Shaping a nanobody against an XRE family transcriptional regulator

The surface our nanobody covers on its target, an XRE family transcriptional regulator, is made of helices and neighbouring loops. It offers a hydrophobic strip of proline, valine, leucine and tyrosine, bordered by lysines, acidic residues and exposed backbone. Every structure and binding outcome here is computed rather than measured.

Target sequence: MSDEKKFDFKKHWLGLSPDEREAFADEAGTTSHYIQTHLTGRRKMPGKRLMDGLFKACRSREWTKSKPELVLFFYDR

Starting nanobody: EVQLVESGGGLVQAGGSLRLSCAASGFSFDVLLEGWYRQAPGKQRVVVASIADDGSTYYANSVKGRFTISRDNAKNTVYLQMNSLKPEDTAVYYCARLEVYRNSLNASWGQGTQVTVSS

Structure prediction before any mutation:
Amino acid sequence: MSDEKKFDFKKHWLGLSPDEREAFADEAGTTSHYIQTHLTGRRKMPGKRLMDGLFKACRSREWTKSKPELVLFFYDR
Amino acid sequence: EVQLVESGGGLVQAGGSLRLSCAASGFSFDVLLEGWYRQAPGKQRVVVASIADDGSTYYANSVKGRFTISRDNAKNTVYLQMNSLKPEDTAVYYCARLEVYRNSLNASWGQGTQVTVSS
């Protein structure tokens, strides 16, 4: 049961309103369009700078406190 | 390119401890994640523990509380302290490093070290 709490970035992102998505993207240093188009489906791997920004935005919203969880979401599809 | 060399594997009785080391050499790019994976006979390779560049960690639930990942940046070495070992921990353990190179992810893997836990 505890192993089924896999971090799911896409689920968190899709749960945001449009205004919340813009705020998330601004904090992450990217655009909501880029996240929606390239990252939710894991079509692109964020580089280090973007990964840091995404993690900052995730952490401030308490989606995860573990940067490895975010990285593994994109790597370990 | 980076080369990763594992050491510290072996045969140990249940309840025992081992410390794995993963020494990295060669040229490094932007490192996102370092970690340990394991593959038991007939099973897929799975993540055991990871450490990111900010020091935050991840552990698989099966090892949480028993295994500890750490990094010594001066020695460019990542460690996995494995305590309270169980027969189900028997596997080949691989270290891996995920780096960004030319806008793509580059994963480097060690050759693996066998850990065998006997009852």

Numbering runs sequentially along each chain, without an antibody scheme. At the start, the binder's CDR1 loop lies against target Lys48 and the strip, CDR2 gathers around target Lys67 and Pro68, and CDR3 covers target Met45, Gly47 and Tyr75. Every edit is to the binder, and each variant is built on and compared with the best design so far.

Binder Asp30 rests against target Lys48, and Ser56 in CDR2 hydrogen-bonds to the backbone of target Lys67. Would Asp30→Gly + Ser56→Asp strengthen the grip?

Prediction: No, it weakens the grip. Asp56 keeps the bond and meets target Pro68, but Gly30 only grazes Lys48, and CDR2 loses other contacts, including a bond to target Ser66. Those losses may outweigh the gain.

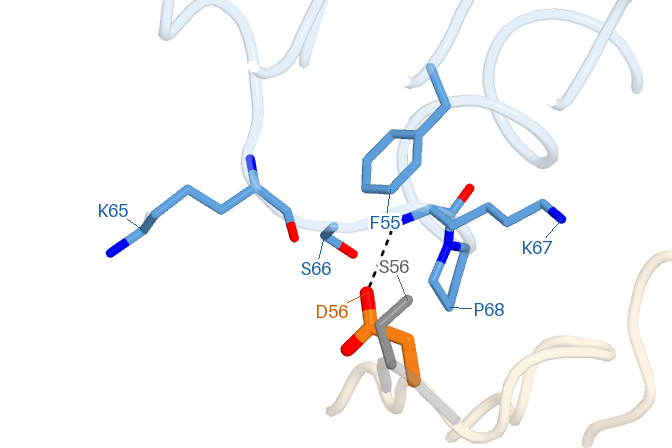
Ser56→Asp near target Lys67 and Pro68, with the old side chain gray, the new one orange and target residues blue. Dashes in these pictures mark polar contacts in a single prediction; only those that persist from model to model count as bonds in the text.

Binder Tyr58 lies across target Pro68, Glu69 and Leu72, while Ser104 in CDR3 has no lasting contact. Tyr58→Leu + Ser104→Ile: keep or toss?

Prediction: Keep; binding improves, and both edits carry forward. Leu58 holds Pro68 and Glu69, Ile104 stays free, and binder Val100 reaches target Met45, although two CDR2 hydrogen bonds disappear. The smaller leucine may let the binder settle differently.

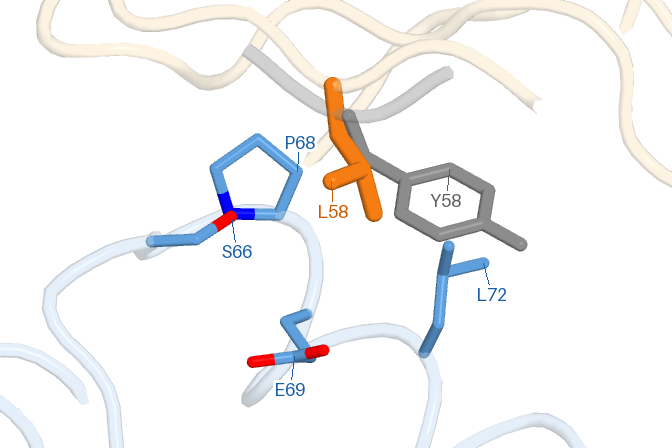
Tyr58→Leu beside target Pro68, Glu69 and Leu72.

Binder Leu32 now touches target Lys48 and Val71, and Leu98 in CDR3 meets target Tyr75. Is binding stronger or weaker with Leu32→Asp + Leu98→Trp?

Prediction: Much weaker. Asp32 forms a salt bridge with Lys48, and Trp98 still meets Tyr75. Burying a charge beside the hydrophobic strip could be costly, as could tryptophan's bulk.

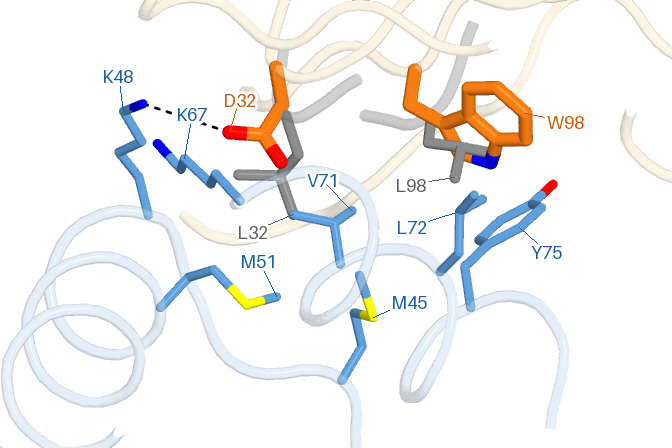
Leu32→Asp + Leu98→Trp with target Lys48, Val71 and Tyr75.

Binder Asp30 leans on target Lys48, while Thr57 in CDR2 skims target Ser66 and Pro68. Would Asp30→Glu + Thr57→Met tighten the hold?

Prediction: No, binding stays roughly where it was, and neither edit is kept. Glu30 adds a hydrogen bond to the Lys48 backbone, and Met57 just brushes Pro68. The bond may merely replace one with water.

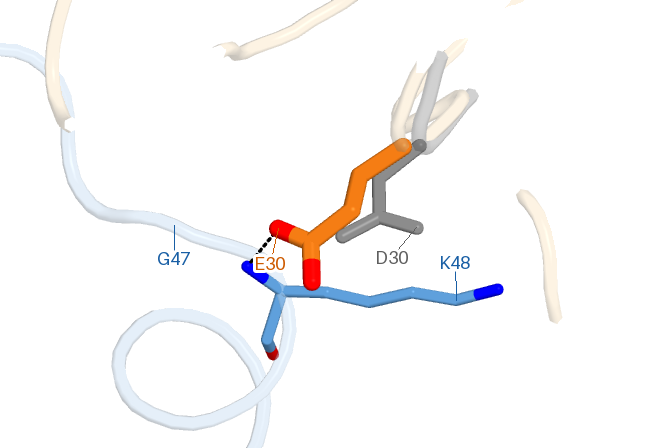
Asp30→Glu beside target Gly47 and Lys48.

Binder Thr57 has only that light touch, and Asn106 in CDR3 has no regular partner. Thr57→Val + Asn106→Ile: keep or toss?

Prediction: Keep; binding improves, making this the best design so far. Val57 grazes target Pro68, and Ile106 finds no partner either. Binder Asn103 gains a hydrogen bond to the backbone of target Met45, while binder Ala107 leaves target Tyr75. The benefit seems indirect, perhaps through loop shape.

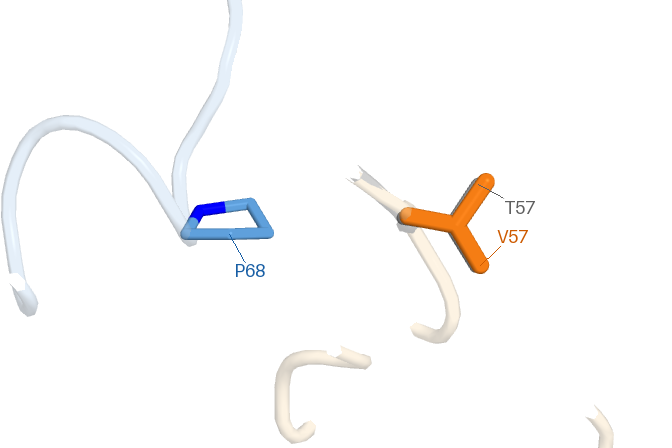
Thr57→Val near target Pro68.

Binder Val31 and Val57 scarcely reach target Lys48 and Pro68, respectively. Which word fits binding with Val31→Tyr + Val57→Trp, stronger or weaker?

Prediction: Weaker, by a wide margin. The new residues hydrogen-bond through their backbones to target Lys48 and Ser66, but binder Asn103 loses its backbone pairing with target Met45. Large rings at the rim may pull CDR3 out of position.

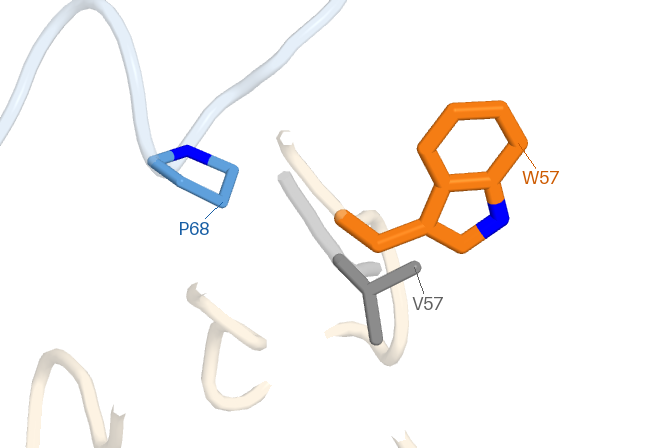
Val57→Trp near target Pro68.

Binder Asp54 sits against target Lys67, and binder Leu105 against target Met45 and Tyr75. Would Asp54→Tyr + Leu105→Trp strengthen the grip?

Prediction: No, binding is about the same, so we retain neither. Trp105 adds target Pro46, Met51, Val71 and Phe74 to its contacts and bonds to the Pro46 backbone. Yet Tyr54 leaves the target, and binder Asn103 loses its backbone pairing. Gains and losses plausibly cancel.

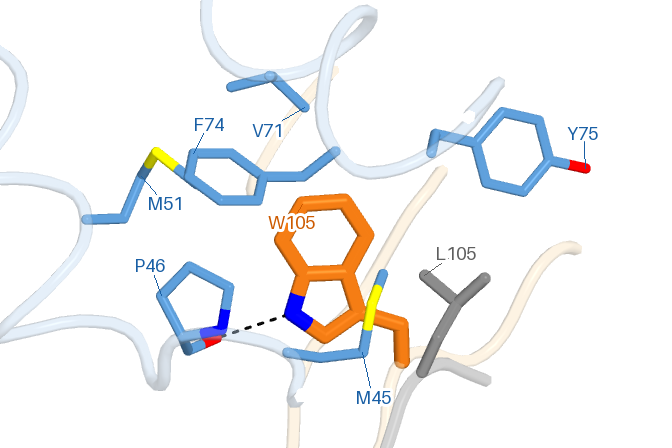
Leu105→Trp among target Met45, Pro46, Met51, Val71, Phe74 and Tyr75.

Binder Ala52 nestles against target Lys67 and Pro68, and binder Leu98 against target Tyr75. Ala52→Ser + Leu98→Tyr: keep or toss?

Prediction: Toss; binding worsens sharply. Both positions keep their partners, but binder Leu32 loses target Val71, and binder Val100 loses target Gly47. Each edit brings a hydroxyl, which may be expensive to bury without a hydrogen bond.

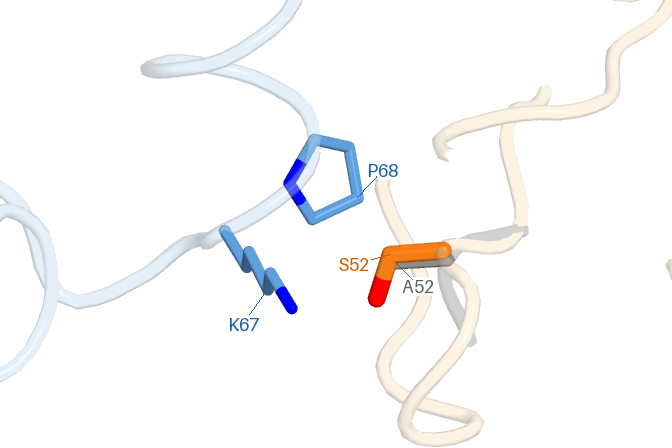
Ala52→Ser beside target Lys67 and Pro68.

Binder Asp30 contacts target Lys48, while binder Ser56 now only brushes target Lys67 and Pro68. Stronger or weaker with Asp30→Tyr + Ser56→Tyr?

Prediction: Neither; about equal, and we leave both behind. Tyr30 keeps Lys48, and Tyr56 covers target Lys65, Ser66 and Pro68. The binder shifts and its Asp53 loses the salt bridge to Lys48, possibly offsetting the added contact.

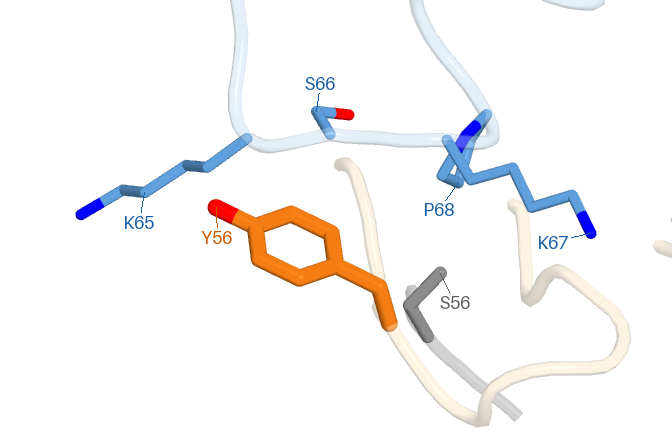
Ser56→Tyr with target Lys65, Ser66, Lys67 and Pro68.

Near the lightly engaged Ser56, binder Leu58 covers target Pro68 and Glu69. Would Ser56→His + Leu58→Val improve the hold?

Prediction: No, it loosens it. His56 reaches target Phe55, Lys67 and Pro68, but Val58 loses Glu69. Valine may be too short here, though histidine could share the blame.

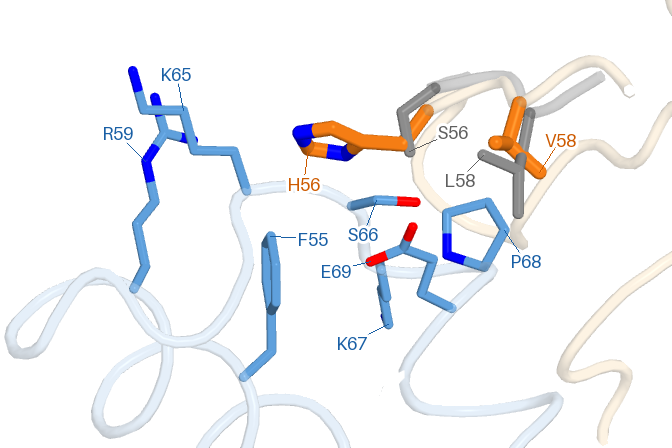
Ser56→His + Leu58→Val with target Phe55, Lys67, Pro68 and Glu69.

Binder Asn103 bonds to the backbone of target Met45 through both its backbone and its side chain, and binder Leu105 touches target Met45 and Tyr75. Asn103→Gly + Leu105→Ala: keep or toss?

Prediction: Either; binding is essentially unaffected, so the best design so far stands. Gly103 keeps the backbone pairing, and Ala105 keeps only Met45. Binder Leu32 and Ala107 pick up Met45 and Tyr75, respectively, which may compensate.

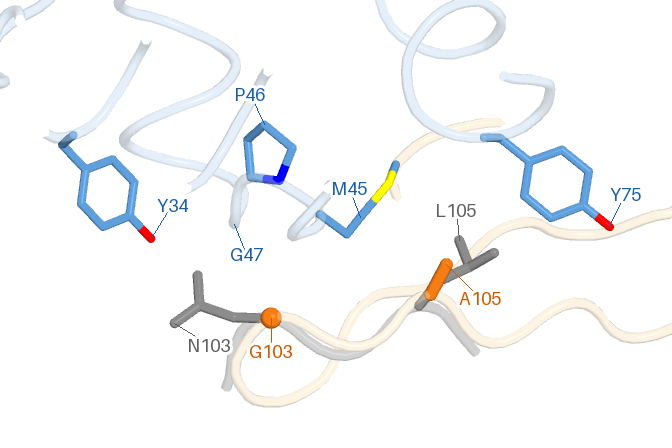
Asn103→Gly + Leu105→Ala near target Met45 and Tyr75.

Take binder Leu58 again, on target Pro68 and Glu69, and binder Asn103, bonded to target Met45. Is binding stronger or weaker with Leu58→Lys + Asn103→Gly?

Prediction: Weaker. Lys58 keeps both partners and forms a salt bridge with Glu69, while Gly103 retains only the backbone pairing. An exposed charge pair may not repay a lost hydrogen bond and a floppier loop.

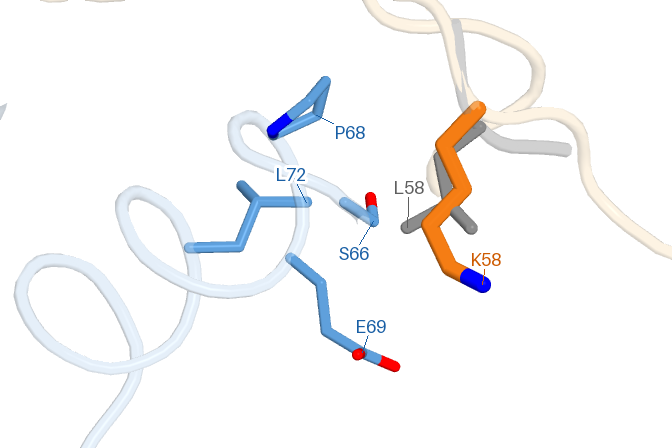
Leu58→Lys beside target Pro68 and Glu69.

Binder Asp54 touches target Lys67, and binder Leu105 spans target Met45 and Tyr75. Would Asp54→Phe + Leu105→Tyr strengthen the grip?

Prediction: No, it weakens the grip greatly. Tyr105 keeps both partners and bonds to the backbone of target Pro46, but Phe54 disengages and binder Asn103 loses its backbone pairing. The earlier aromatic pair here has similar losses without the penalty, so contacts do not explain the difference.

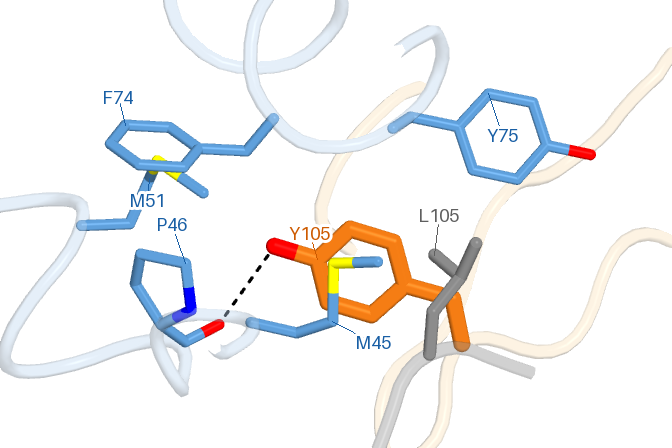
Leu105→Tyr with target Met45, Pro46 and Tyr75.

In CDR2, Asp54 rests on target Lys67, and Ser56 skims that lysine and target Pro68. Asp54→Met + Ser56→Pro: keep or toss?

Prediction: Toss; binding worsens. Both new residues make only glancing contact. Removing a negative charge beside a lysine may hurt, and proline may strain the turn.

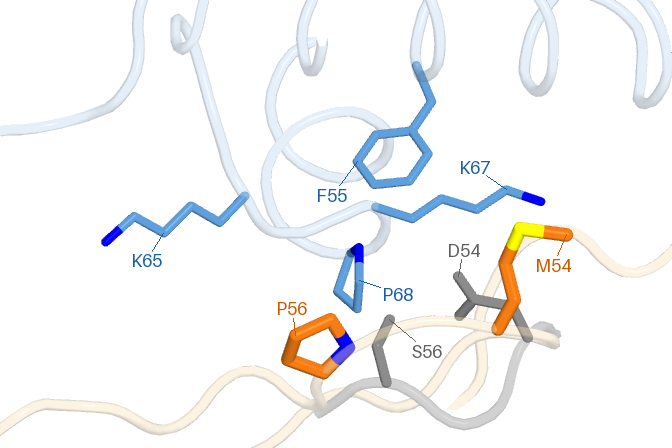
Asp54→Met + Ser56→Pro near target Lys65, Lys67 and Pro68.

In CDR3, Leu98 meets target Tyr75 and Asn103 holds the backbone of target Met45. Stronger or weaker with Leu98→Phe + Asn103→Gly?

Prediction: Weaker. Phe98 stays on Tyr75, and Gly103 gives up the side-chain hydrogen bond. That loss is a plausible cause, though the ring might also fit poorly among its present neighbours.

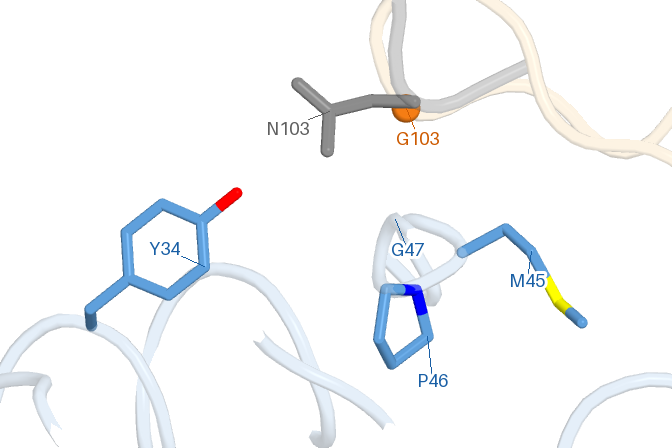
Asn103→Gly beside target Met45, Pro46 and Gly47.

Binder Leu33 lies on target Pro68, Val71 and Leu72, with binder Leu98 further along the strip on target Tyr75. Would Leu33→Phe + Leu98→Ile tighten the hold?

Prediction: No, it weakens it. Phe33 keeps the same partners, and Ile98 adds Val71. The contacts show no clear cause; shape may matter more than extra hydrophobic surface.

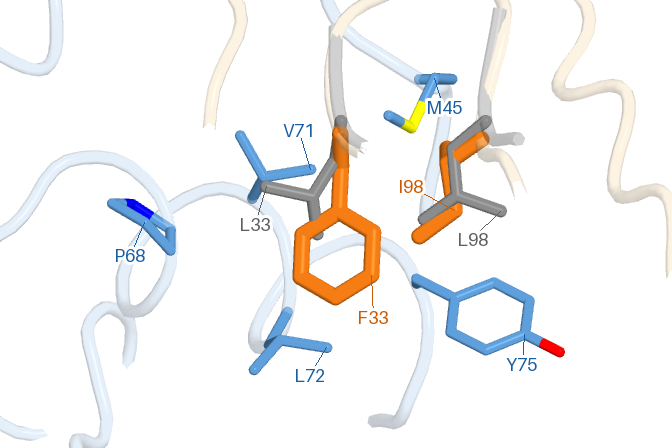
Leu33→Phe + Leu98→Ile along target Pro68, Val71, Leu72 and Tyr75.

Binder Leu98 and Leu105 both touch target Tyr75, and Leu105 also meets target Met45. Leu98→Phe + Leu105→Gly: keep or toss?

Prediction: Keep; binding improves, and both edits join the best design so far. Phe98 sits on Tyr75, while Gly105 nearly withdraws. Binder Leu32 now reaches Tyr75, and Tyr37 in the binder's framework hydrogen-bonds to target Asp76. Since Phe98 also appears in a losing variant, it may need the room glycine leaves, though neither edit is tested alone.

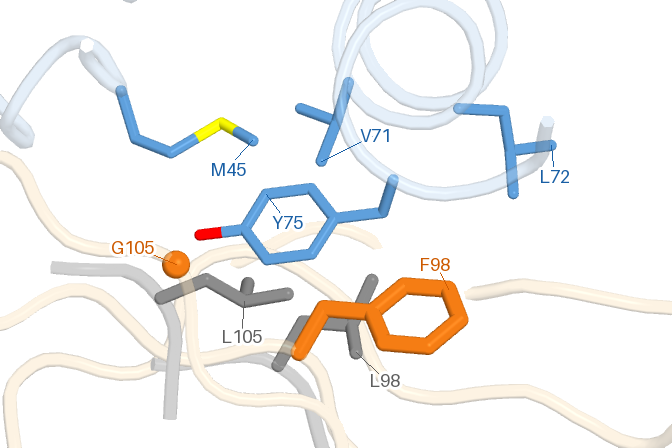
Leu98→Phe + Leu105→Gly with target Met45 and Tyr75.

Binder Leu32 touches target Lys48, Val71 and Tyr75, and binder Gly105 hardly reaches target Met45 and Tyr75. Is binding stronger or weaker with Leu32→Phe + Gly105→Ser?

Prediction: Far weaker. Phe32 adds target Met45, Gly47 and Met51, and Ser105 settles against Met45 and Tyr75. But binder Tyr37 loses target Asp76, and binder Val100 loses Gly47. The added bulk may wedge those contacts apart.

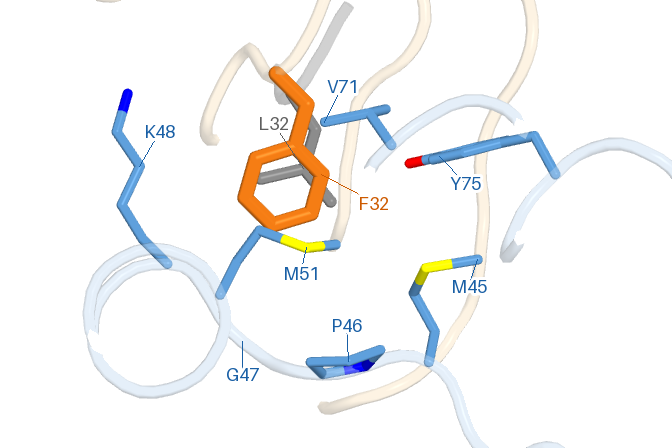
Leu32→Phe among target Met45, Lys48, Met51, Val71 and Tyr75.

Binder Leu58 rests on target Pro68 and Glu69, and binder Ile106 grazes target Tyr75. Would Leu58→Ile + Ile106→Thr strengthen the grip?

Prediction: No, it weakens the grip. Thr106 still grazes Tyr75, but Ile58 loses Glu69, and binder Tyr37 parts from target Asp76. As with valine, branching close to the backbone may suit position 58 poorly, although threonine could contribute.

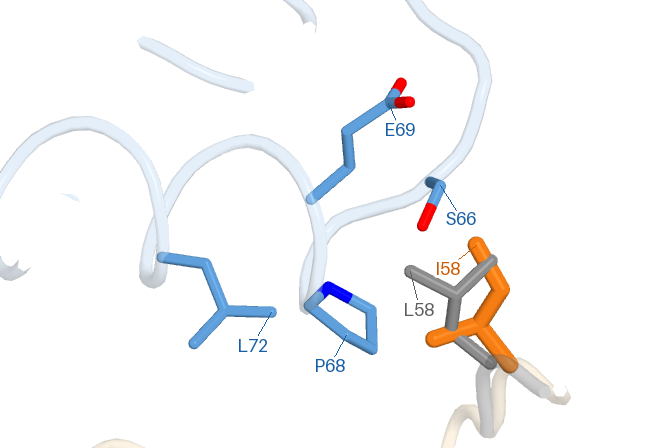
Leu58→Ile beside target Pro68 and Glu69.

The best design overall carries Thr57→Val + Tyr58→Leu + Leu98→Phe + Ser104→Ile + Leu105→Gly + Asn106→Ile. It is predicted to bind far better than the start, with a confidently modelled interface.

Its sequence: EVQLVESGGGLVQAGGSLRLSCAASGFSFDVLLEGWYRQAPGKQRVVVASIADDGSVLYANSVKGRFTISRDNAKNTVYLQMNSLKPEDTAVYYCARFEVYRNIGIASWGQGTQVTVSS

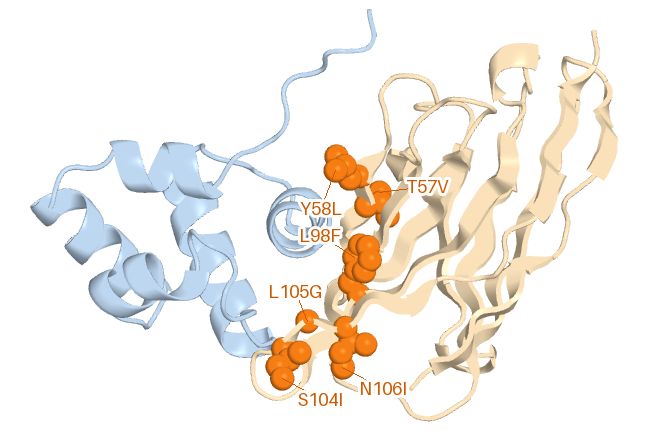
The whole final complex, with the target pale blue, the binder pale orange and side chains that differ from the start as orange spheres.

So what does this target want from a binder? Along its hydrophobic strip, the predictions favor leucines at binder positions 32, 33 and 58, a small alanine at 52, and Phe98 against target Tyr75, paired with Gly105. Around its Lys48 and Lys67, they favor keeping the binder's aspartates, with Asp53 bridging both lysines and Asp54 alongside, while position 30 is more tolerant.

At the edges, they favor binder Val100 and Asn103 holding the loop around target Met45, and binder Tyr37 bonding to target Asp76. The binder's Val57, Ile104 and Ile106 accompany predicted gains with little direct contact. Because the edits come in pairs, these preferences for single positions remain inferences.

The predictions discourage combinations that put charge at binder position 32, rings at 32 or 33, tryptophan or tyrosine at 98, valine or isoleucine at 58, or large aromatics at 31 and 57. Above all, they favor side chains that fit while leaving neighbouring contacts intact, since touching more of the target often brings no computed gain.